User: The target is acylphosphatase from Opitutae: MADTDTFFLRVLFDGRVQGVGFRWSTLTVAKDFAITGFVKNLPDGKVELHAEGEEIVVRAFLEALRSKMALFVEGCQVVEERAPQRYEDFSIAY

The starting nanobody, numbered sequentially like the target, is: QVQLQESGGGLVQPGGSLRLSCAASGLTYGLILMSWYRQAPGKERELVATTALTVNVTQYADSVKGRFTISRDNAKNTVSLQMNSLKPEDTAVYYCNLRLYKGRSSDDYWGQGTQVTVSS

Here is the predicted structure of the unmutated complex.
Amino acid sequence: MADTDTFFLRVLFDGRVQGVGFRWSTLTVAKDFAITGFVKNLPDGKVELHAEGEEIVVRAFLEALRSKMALFVEGCQVVEERAPQRYEDFSIAY
Amino acid sequence: QVQLQESGGGLVQPGGSLRLSCAASGLTYGLILMSWYRQAPGKERELVATTALTVNVTQYADSVKGRFTISRDNAKNTVSLQMNSLKPEDTAVYYCNLRLYKGRSSDDYWGQGTQVTVSS
Repeated sequence: MADTDTFFLRVLFDGRVQGVGFRWSTLTVAKDFAITGFVKNLPDGKVELHAEGEEIVVRAFLEALRSKMALFVEGCQVVEERAPQRYEDFSIAY
Repeated sequence: QVQLQESGGGLVQPGGSLRLSCAASGLTYGLILMSWYRQAPGKERELVATTALTVNVTQYADSVKGRFTISRDNAKNTVSLQMNSLKPEDTAVYYCNLRLYKGRSSDDYWGQGTQVTVSS
């Protein structure tokens, strides 16, 4: 019943990450991975990412995104946890 | 159509080494994970190691960390498992798995298995 927790990443990206198509690039990359979550611009200029799914898939997604956006990202803070699934799809949040 | 062929199994003494290989053919575009699983008689199949093909991400079962190394040769579409410091508990049929993601769904492909026996 509530027997499967999923792997969850919360990521804060800093750098030149807003106004460069970061959120749409994230959505595009996410289409190739079996993950759920969201990507969102924050008022302080950072981008927040939530991604959940099978651990190896979520980690592969993050590495693919970081590689694609490497020219814009200056820093990346990652928090990991295992918890019940929270999201039904992957979307841009506002 | 995706096909997998394992090789490299055999009989080895405790403390020895073996290198397994898995050659893939029929690959299509998409996210691909390649993994080694193993199954001993009377036990459930368990994950041993995984690598993604397009990004530098690997994962190992705790029981093999520090002893086994998964690697890939993209030119040959081959994934290998270097197994060092082998123990009798590593005796199993080792299966290559390829998981191909198509959007939000995935398909698994399995090799036929190769026997690894560690016995003094």

Advisor: All structures and binding effects here are predictions, so experiments might show something different.

User: The first trial puts alanine in place of the binder's Tyr101 in CDR3, which touches target Ala34 and Val57 and hydrogen-bonds to Glu54. What happens to complex formation?

Advisor: It is predicted to be about the same, so the starting design remains the parent. Alanine only grazes target Asp32, suggesting that the tyrosine's contacts contribute little.

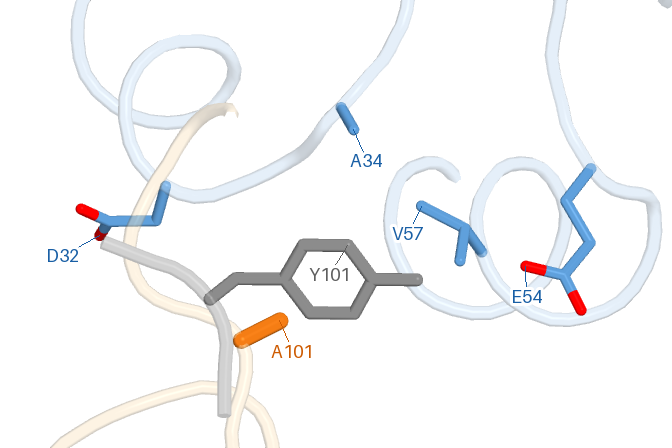
Alanine (orange) in place of Tyr101 (gray), with target Asp32, Ala34, Glu54 and Val57 in blue. Each close-up shows one of several predicted models, with close polar atoms joined by dashes; the text goes by what most predictions agree on, which may be fewer bonds.

User: Would isoleucine in place of Val55 loosen the binder's hold? This CDR2 valine rests against target Ala60, Glu63 and Ala64.

Advisor: No, the predicted hold tightens, and this becomes the parent. Isoleucine trades target Ala64 for Phe33, while binder Gln59 gains contact with target Ile56. The extra carbon probably helps by reaching the aromatic ring.

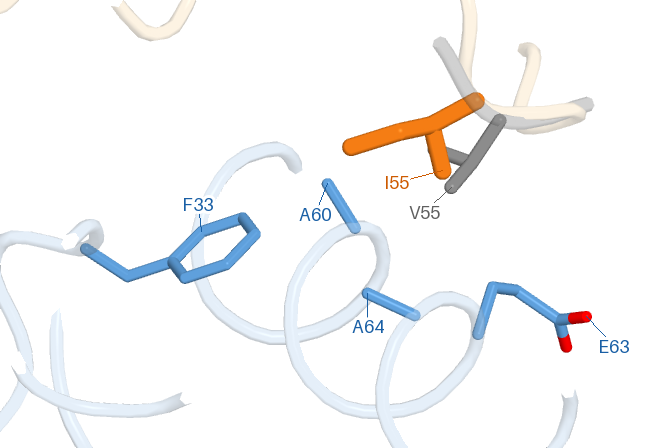
Isoleucine in place of Val55, with target Phe33, Ala60, Glu63 and Ala64.

User: How is binding affected by glutamate in place of CDR1's Leu33, which lies against target Ile56?

Advisor: Very negatively, by prediction, so leucine stays. No reliable pose emerges. Burying a charge against a hydrophobic side chain is probably too costly.

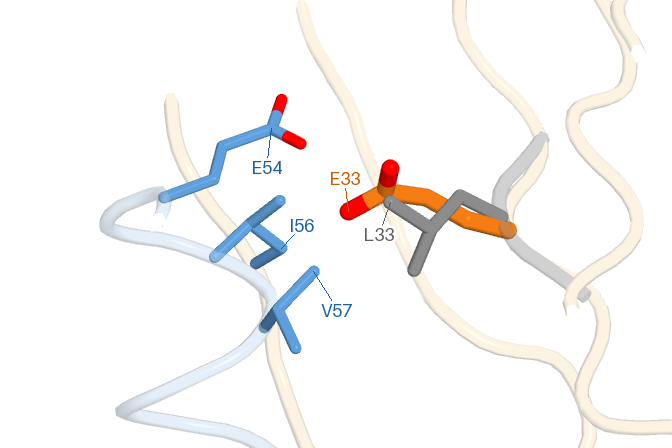
Glutamate in place of Leu33, overlaid on the parent's pose, with target Glu54, Ile56 and Val57.

User: CDR2's Gln59 touches target Glu55 and Ile56, hydrogen-bonding to the former. Predict how leucine in its place affects complex formation.

Advisor: Complex formation is predicted to be favoured, and the mutation is kept. Leucine loses the hydrogen bond but touches both residues. It likely makes a better nonpolar cover for target Ile56 and the carbon stem of Glu55.

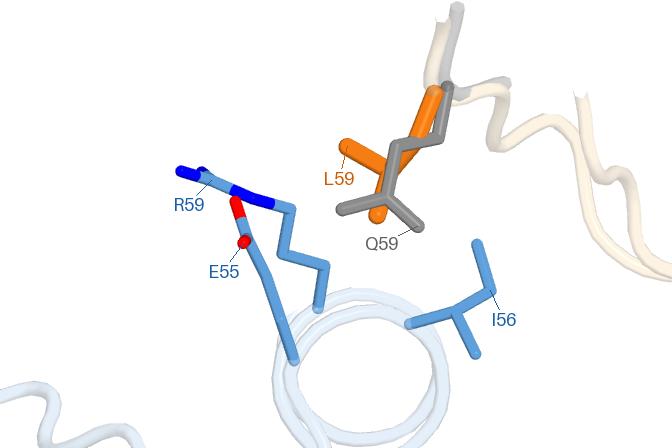
Leucine in place of Gln59, with target Glu55, Ile56 and Arg59.

User: CDR3's Arg99 forms a salt bridge with target Glu54. Would phenylalanine in its place weaken the hold?

Advisor: Yes, the predicted hold loosens greatly, so arginine stays. The variant cannot be placed with confidence, plausibly because a neutral ring leaves the glutamate without its charged partner.

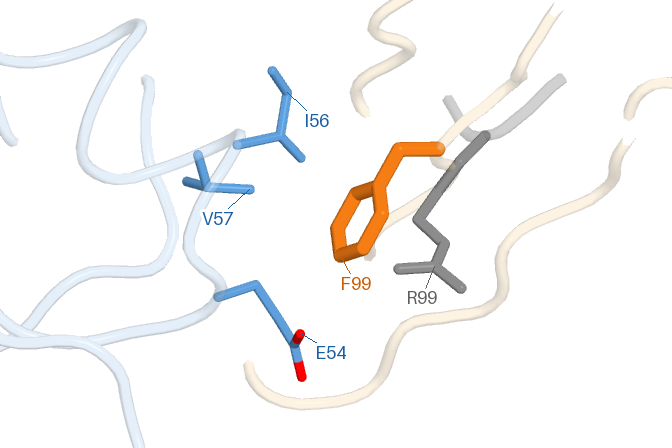
Phenylalanine in place of Arg99, with target Glu54, Ile56 and Val57.

User: How does binding respond to tyrosine in place of Thr50, a CDR2 residue touching target Ile56?

Advisor: It is predicted to suffer badly, and the parent stands. There is no dependable pose to inspect, but the ring may be too bulky for the space threonine fills.

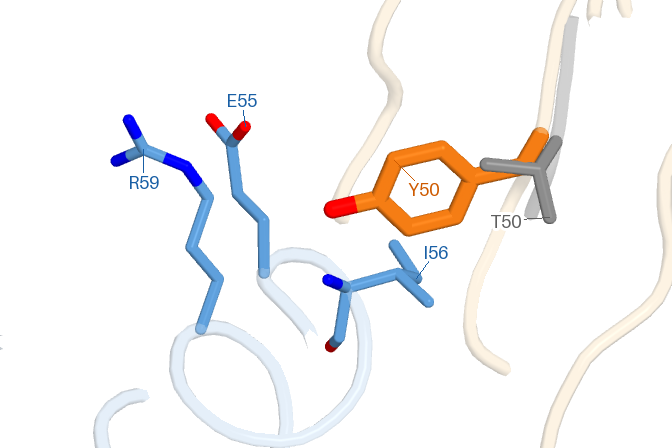
Tyrosine in place of Thr50, overlaid on the parent's pose, with target Glu55, Ile56 and Arg59.

User: CDR3's Gly103 skims target Lys31, Asp32, Phe33 and Ala34. What does lysine in its place do to complex formation?

Advisor: Complex formation is predicted to be disfavoured, so glycine remains. Lysine still brushes the first three, so contacts explain little. Repulsion from target Lys31 or lost backbone flexibility could be responsible.

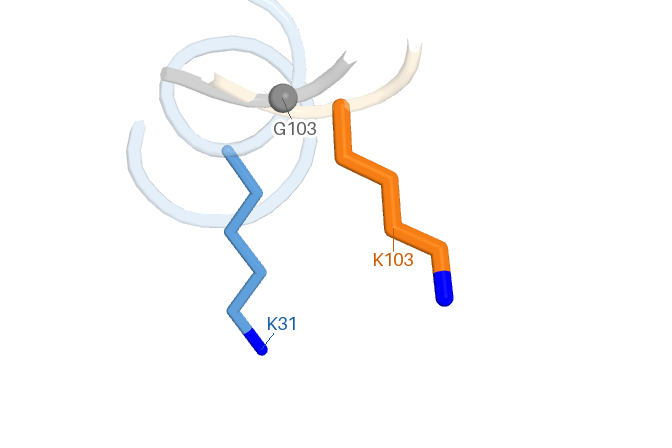
Lysine in place of Gly103, with target Lys31.

User: Would you expect proline in place of Tyr29 to loosen the hold? This CDR1 residue has no consistent target contact.

Advisor: No, the modelled hold tightens, and proline joins the parent. It makes no consistent contact either, though binder Arg104 now meets target Ala34. Any benefit seems indirect, perhaps through a stiffer CDR1.

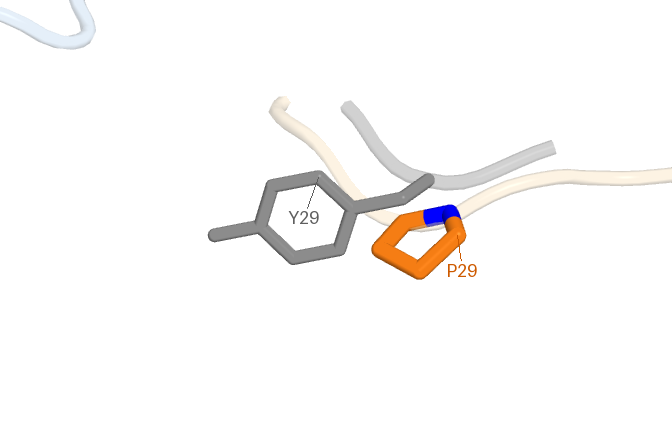
Proline in place of Tyr29, with no target residue near enough to show.

User: How is binding affected by alanine in place of CDR2's Ile55, which touches target Phe33, Ala60 and Glu63?

Advisor: Negatively, according to the prediction, so isoleucine stays. Alanine reaches only target Ala60, and binder Val57 loses target Glu63. Together with the valine comparison, this suggests that nonpolar reach matters here.

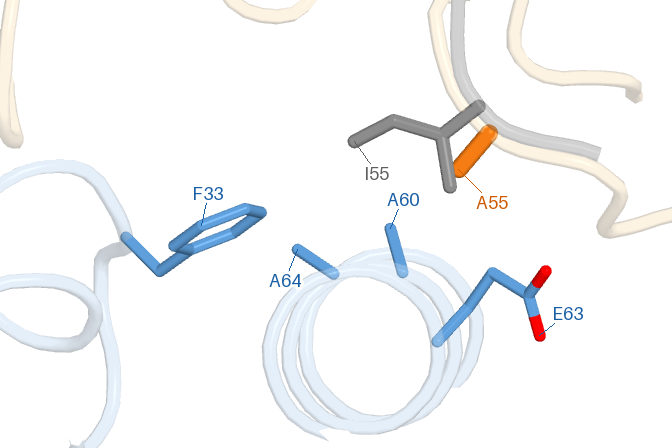
Alanine in place of Ile55, with target Phe33, Ala60, Glu63 and Ala64.

User: CDR1's Leu31 leans on target Phe33. Predict the effect of tyrosine in its place on complex formation.

Advisor: Complex formation is predicted to be strongly disfavoured, and the mutation is dropped. Tyrosine touches target Phe33 and Ala60, while binder Arg104 loses target Ala34. Its hydroxyl may be poorly accommodated on this nonpolar patch.

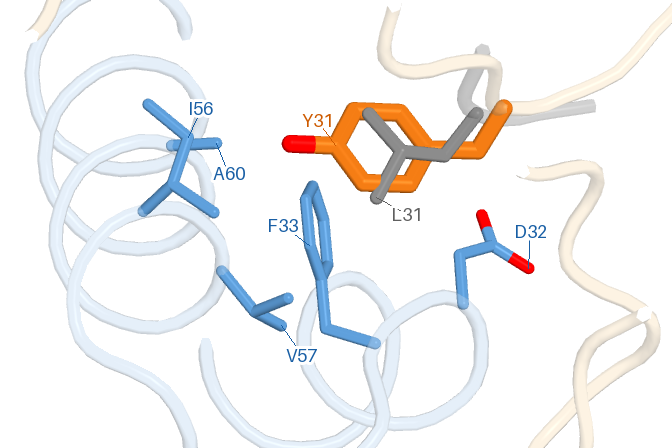
Tyrosine in place of Leu31, with target Asp32, Phe33, Ile56, Val57 and Ala60.

User: Would phenylalanine in place of that same Leu31, beside target Phe33, loosen the hold?

Advisor: No, it is predicted to tighten it, giving a new parent. The ring contacts target Phe33, Val57 and Ala60, although binder Tyr101 eases off target Val57. Phenylalanine is tyrosine without the hydroxyl, which points to that group as the previous trial's problem.

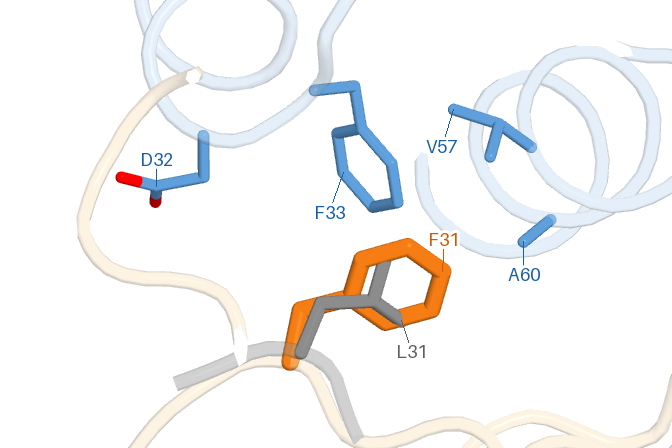
Phenylalanine in place of Leu31, with target Asp32, Phe33, Val57 and Ala60.

User: How does binding fare with tyrosine in place of CDR3's Arg99, the salt-bridge partner of target Glu54?

Advisor: Far worse in the prediction, so arginine is retained. Tyrosine lies against target Glu54 and Val57, and the pose shifts. Binder Phe31 trades target Val57 and Ala60 for Asp32, and binder Ile55 also loses Ala60. Binder Leu33 and Leu47 pick up target Val57 and Ile56, respectively. As with phenylalanine here, a ring apparently cannot replace the charge pair.

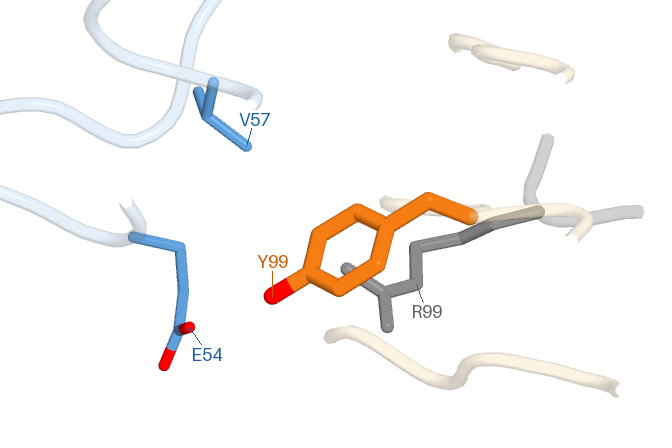
Tyrosine in place of Arg99, with target Glu54 and Val57.

User: CDR2's Leu59 covers target Glu55 and Ile56. What would histidine in its place mean for complex formation?

Advisor: It is predicted to be heavily disfavoured, so leucine stays. Histidine scarcely reaches target Ile56. Binder Tyr101 gains target Ala34 and Val57, but binder Arg104 loses Ala34 and a hydrogen bond to target Ala30's backbone. A rigid, polar ring probably fits this surface poorly.

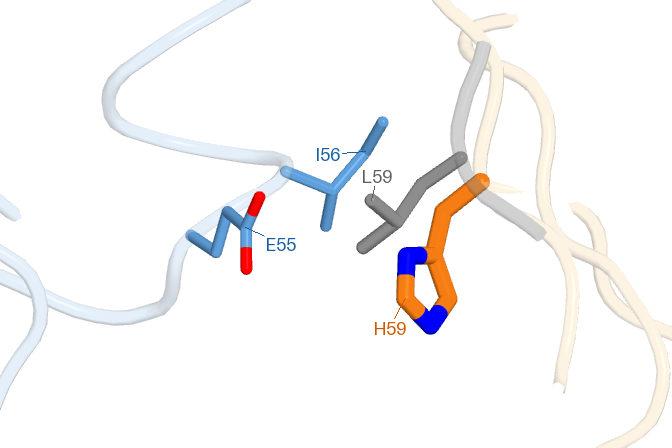
Histidine in place of Leu59, with target Glu55 and Ile56.

User: CDR3's Tyr101 now only brushes target Ala34, Glu54 and Val57. Would phenylalanine in its place loosen the hold?

Advisor: No, the predicted hold is essentially unchanged, and the parent stands. Phenylalanine grazes target Val57, and binder Arg104 loses its bond to target Ala30. Neither that bond nor the hydroxyl seems essential.

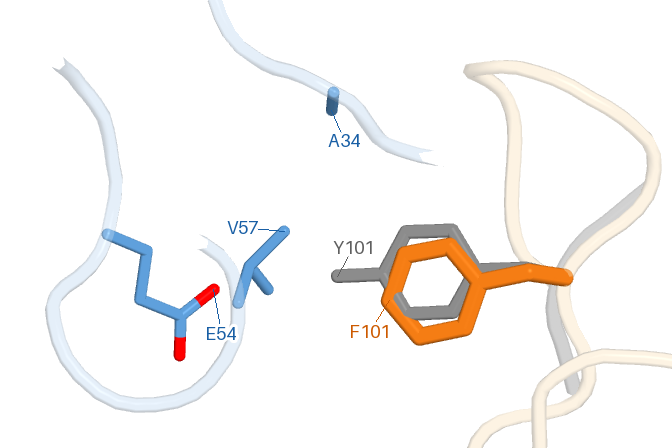
Phenylalanine in place of Tyr101, with target Ala34, Glu54 and Val57.

User: How is binding affected by restoring glutamine in place of CDR2's Leu59, which contacts target Glu55 and Ile56?

Advisor: Predicted binding weakens, so leucine remains. Glutamine keeps only Ile56, and binder Arg104 loses its contacts with target Ala30 and Ala34. This again suggests a preference for a nonpolar side chain.

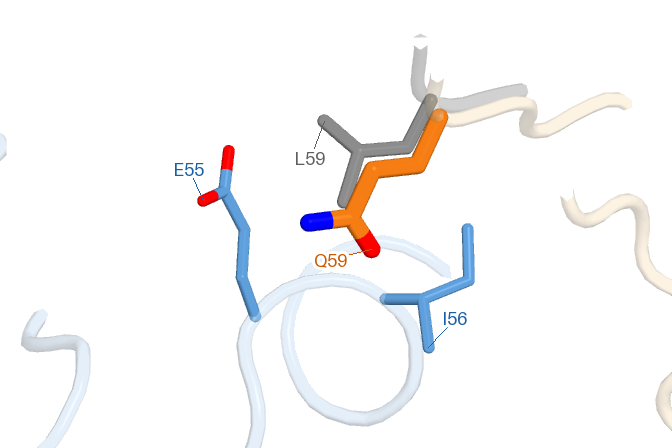
Glutamine in place of Leu59, with target Glu55 and Ile56.

User: The binder's Val57, in CDR2, nestles among target Ile56, Arg59, Ala60 and Glu63. Predict complex formation with methionine in its place.

Advisor: It is expected to be strongly disfavoured, so valine stays. Methionine retains only target Ile56 and Ala60. Binder Tyr101 regains target Val57, while binder Arg104 loses its bond to target Ala30. A compact, branched side chain probably fits this helix better than a long, flexible one.

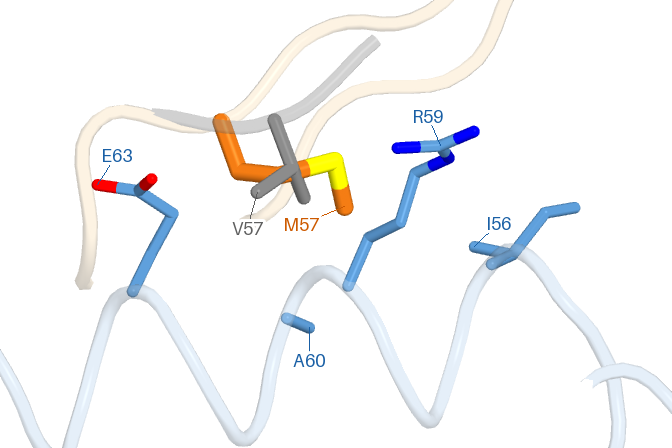
Methionine in place of binder Val57, with target Ile56, Arg59, Ala60 and Glu63.

User: Which design is best overall?

Advisor: The one with proline in place of Tyr29, phenylalanine in place of Leu31, isoleucine in place of Val55 and leucine in place of Gln59. It is predicted to bind far better than the start, with a confidently modelled interface.

Its sequence is: QVQLQESGGGLVQPGGSLRLSCAASGLTPGFILMSWYRQAPGKERELVATTALTINVTLYADSVKGRFTISRDNAKNTVSLQMNSLKPEDTAVYYCNLRLYKGRSSDDYWGQGTQVTVSS

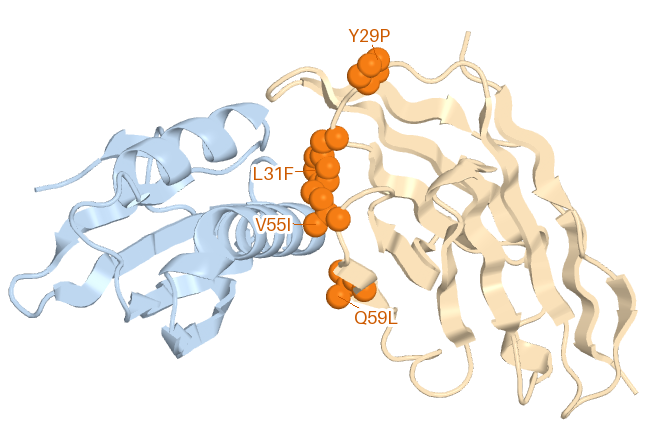
The final complex, with the target pale blue, the binder pale orange and the mutated side chains as orange spheres.

User: What does this target want from a binder?

Advisor: The predictions favour closely fitted nonpolar side chains over target Phe33 and the helix bearing Ile56 and Ala60. On the binder, that means phenylalanine at 31, leucines at 33 and 59, isoleucine at 55, and compact residues like Thr50 and Val57. They also favour binder Arg99 paired with target Glu54 and, with little or no direct contact, binder Pro29 and Gly103. Binder Arg104 hydrogen-bonds to the target backbone at Ala30 and Ile35, but its contribution is untested, while binder position 101 tolerates both alanine and phenylalanine.

The binder changes they discourage are a ring hydroxyl at 31, a negative charge at 33, bulk at 50, a shorter side chain at 55, a longer one at 57, polar residues at 59, aromatics at 99 and lysine at 103.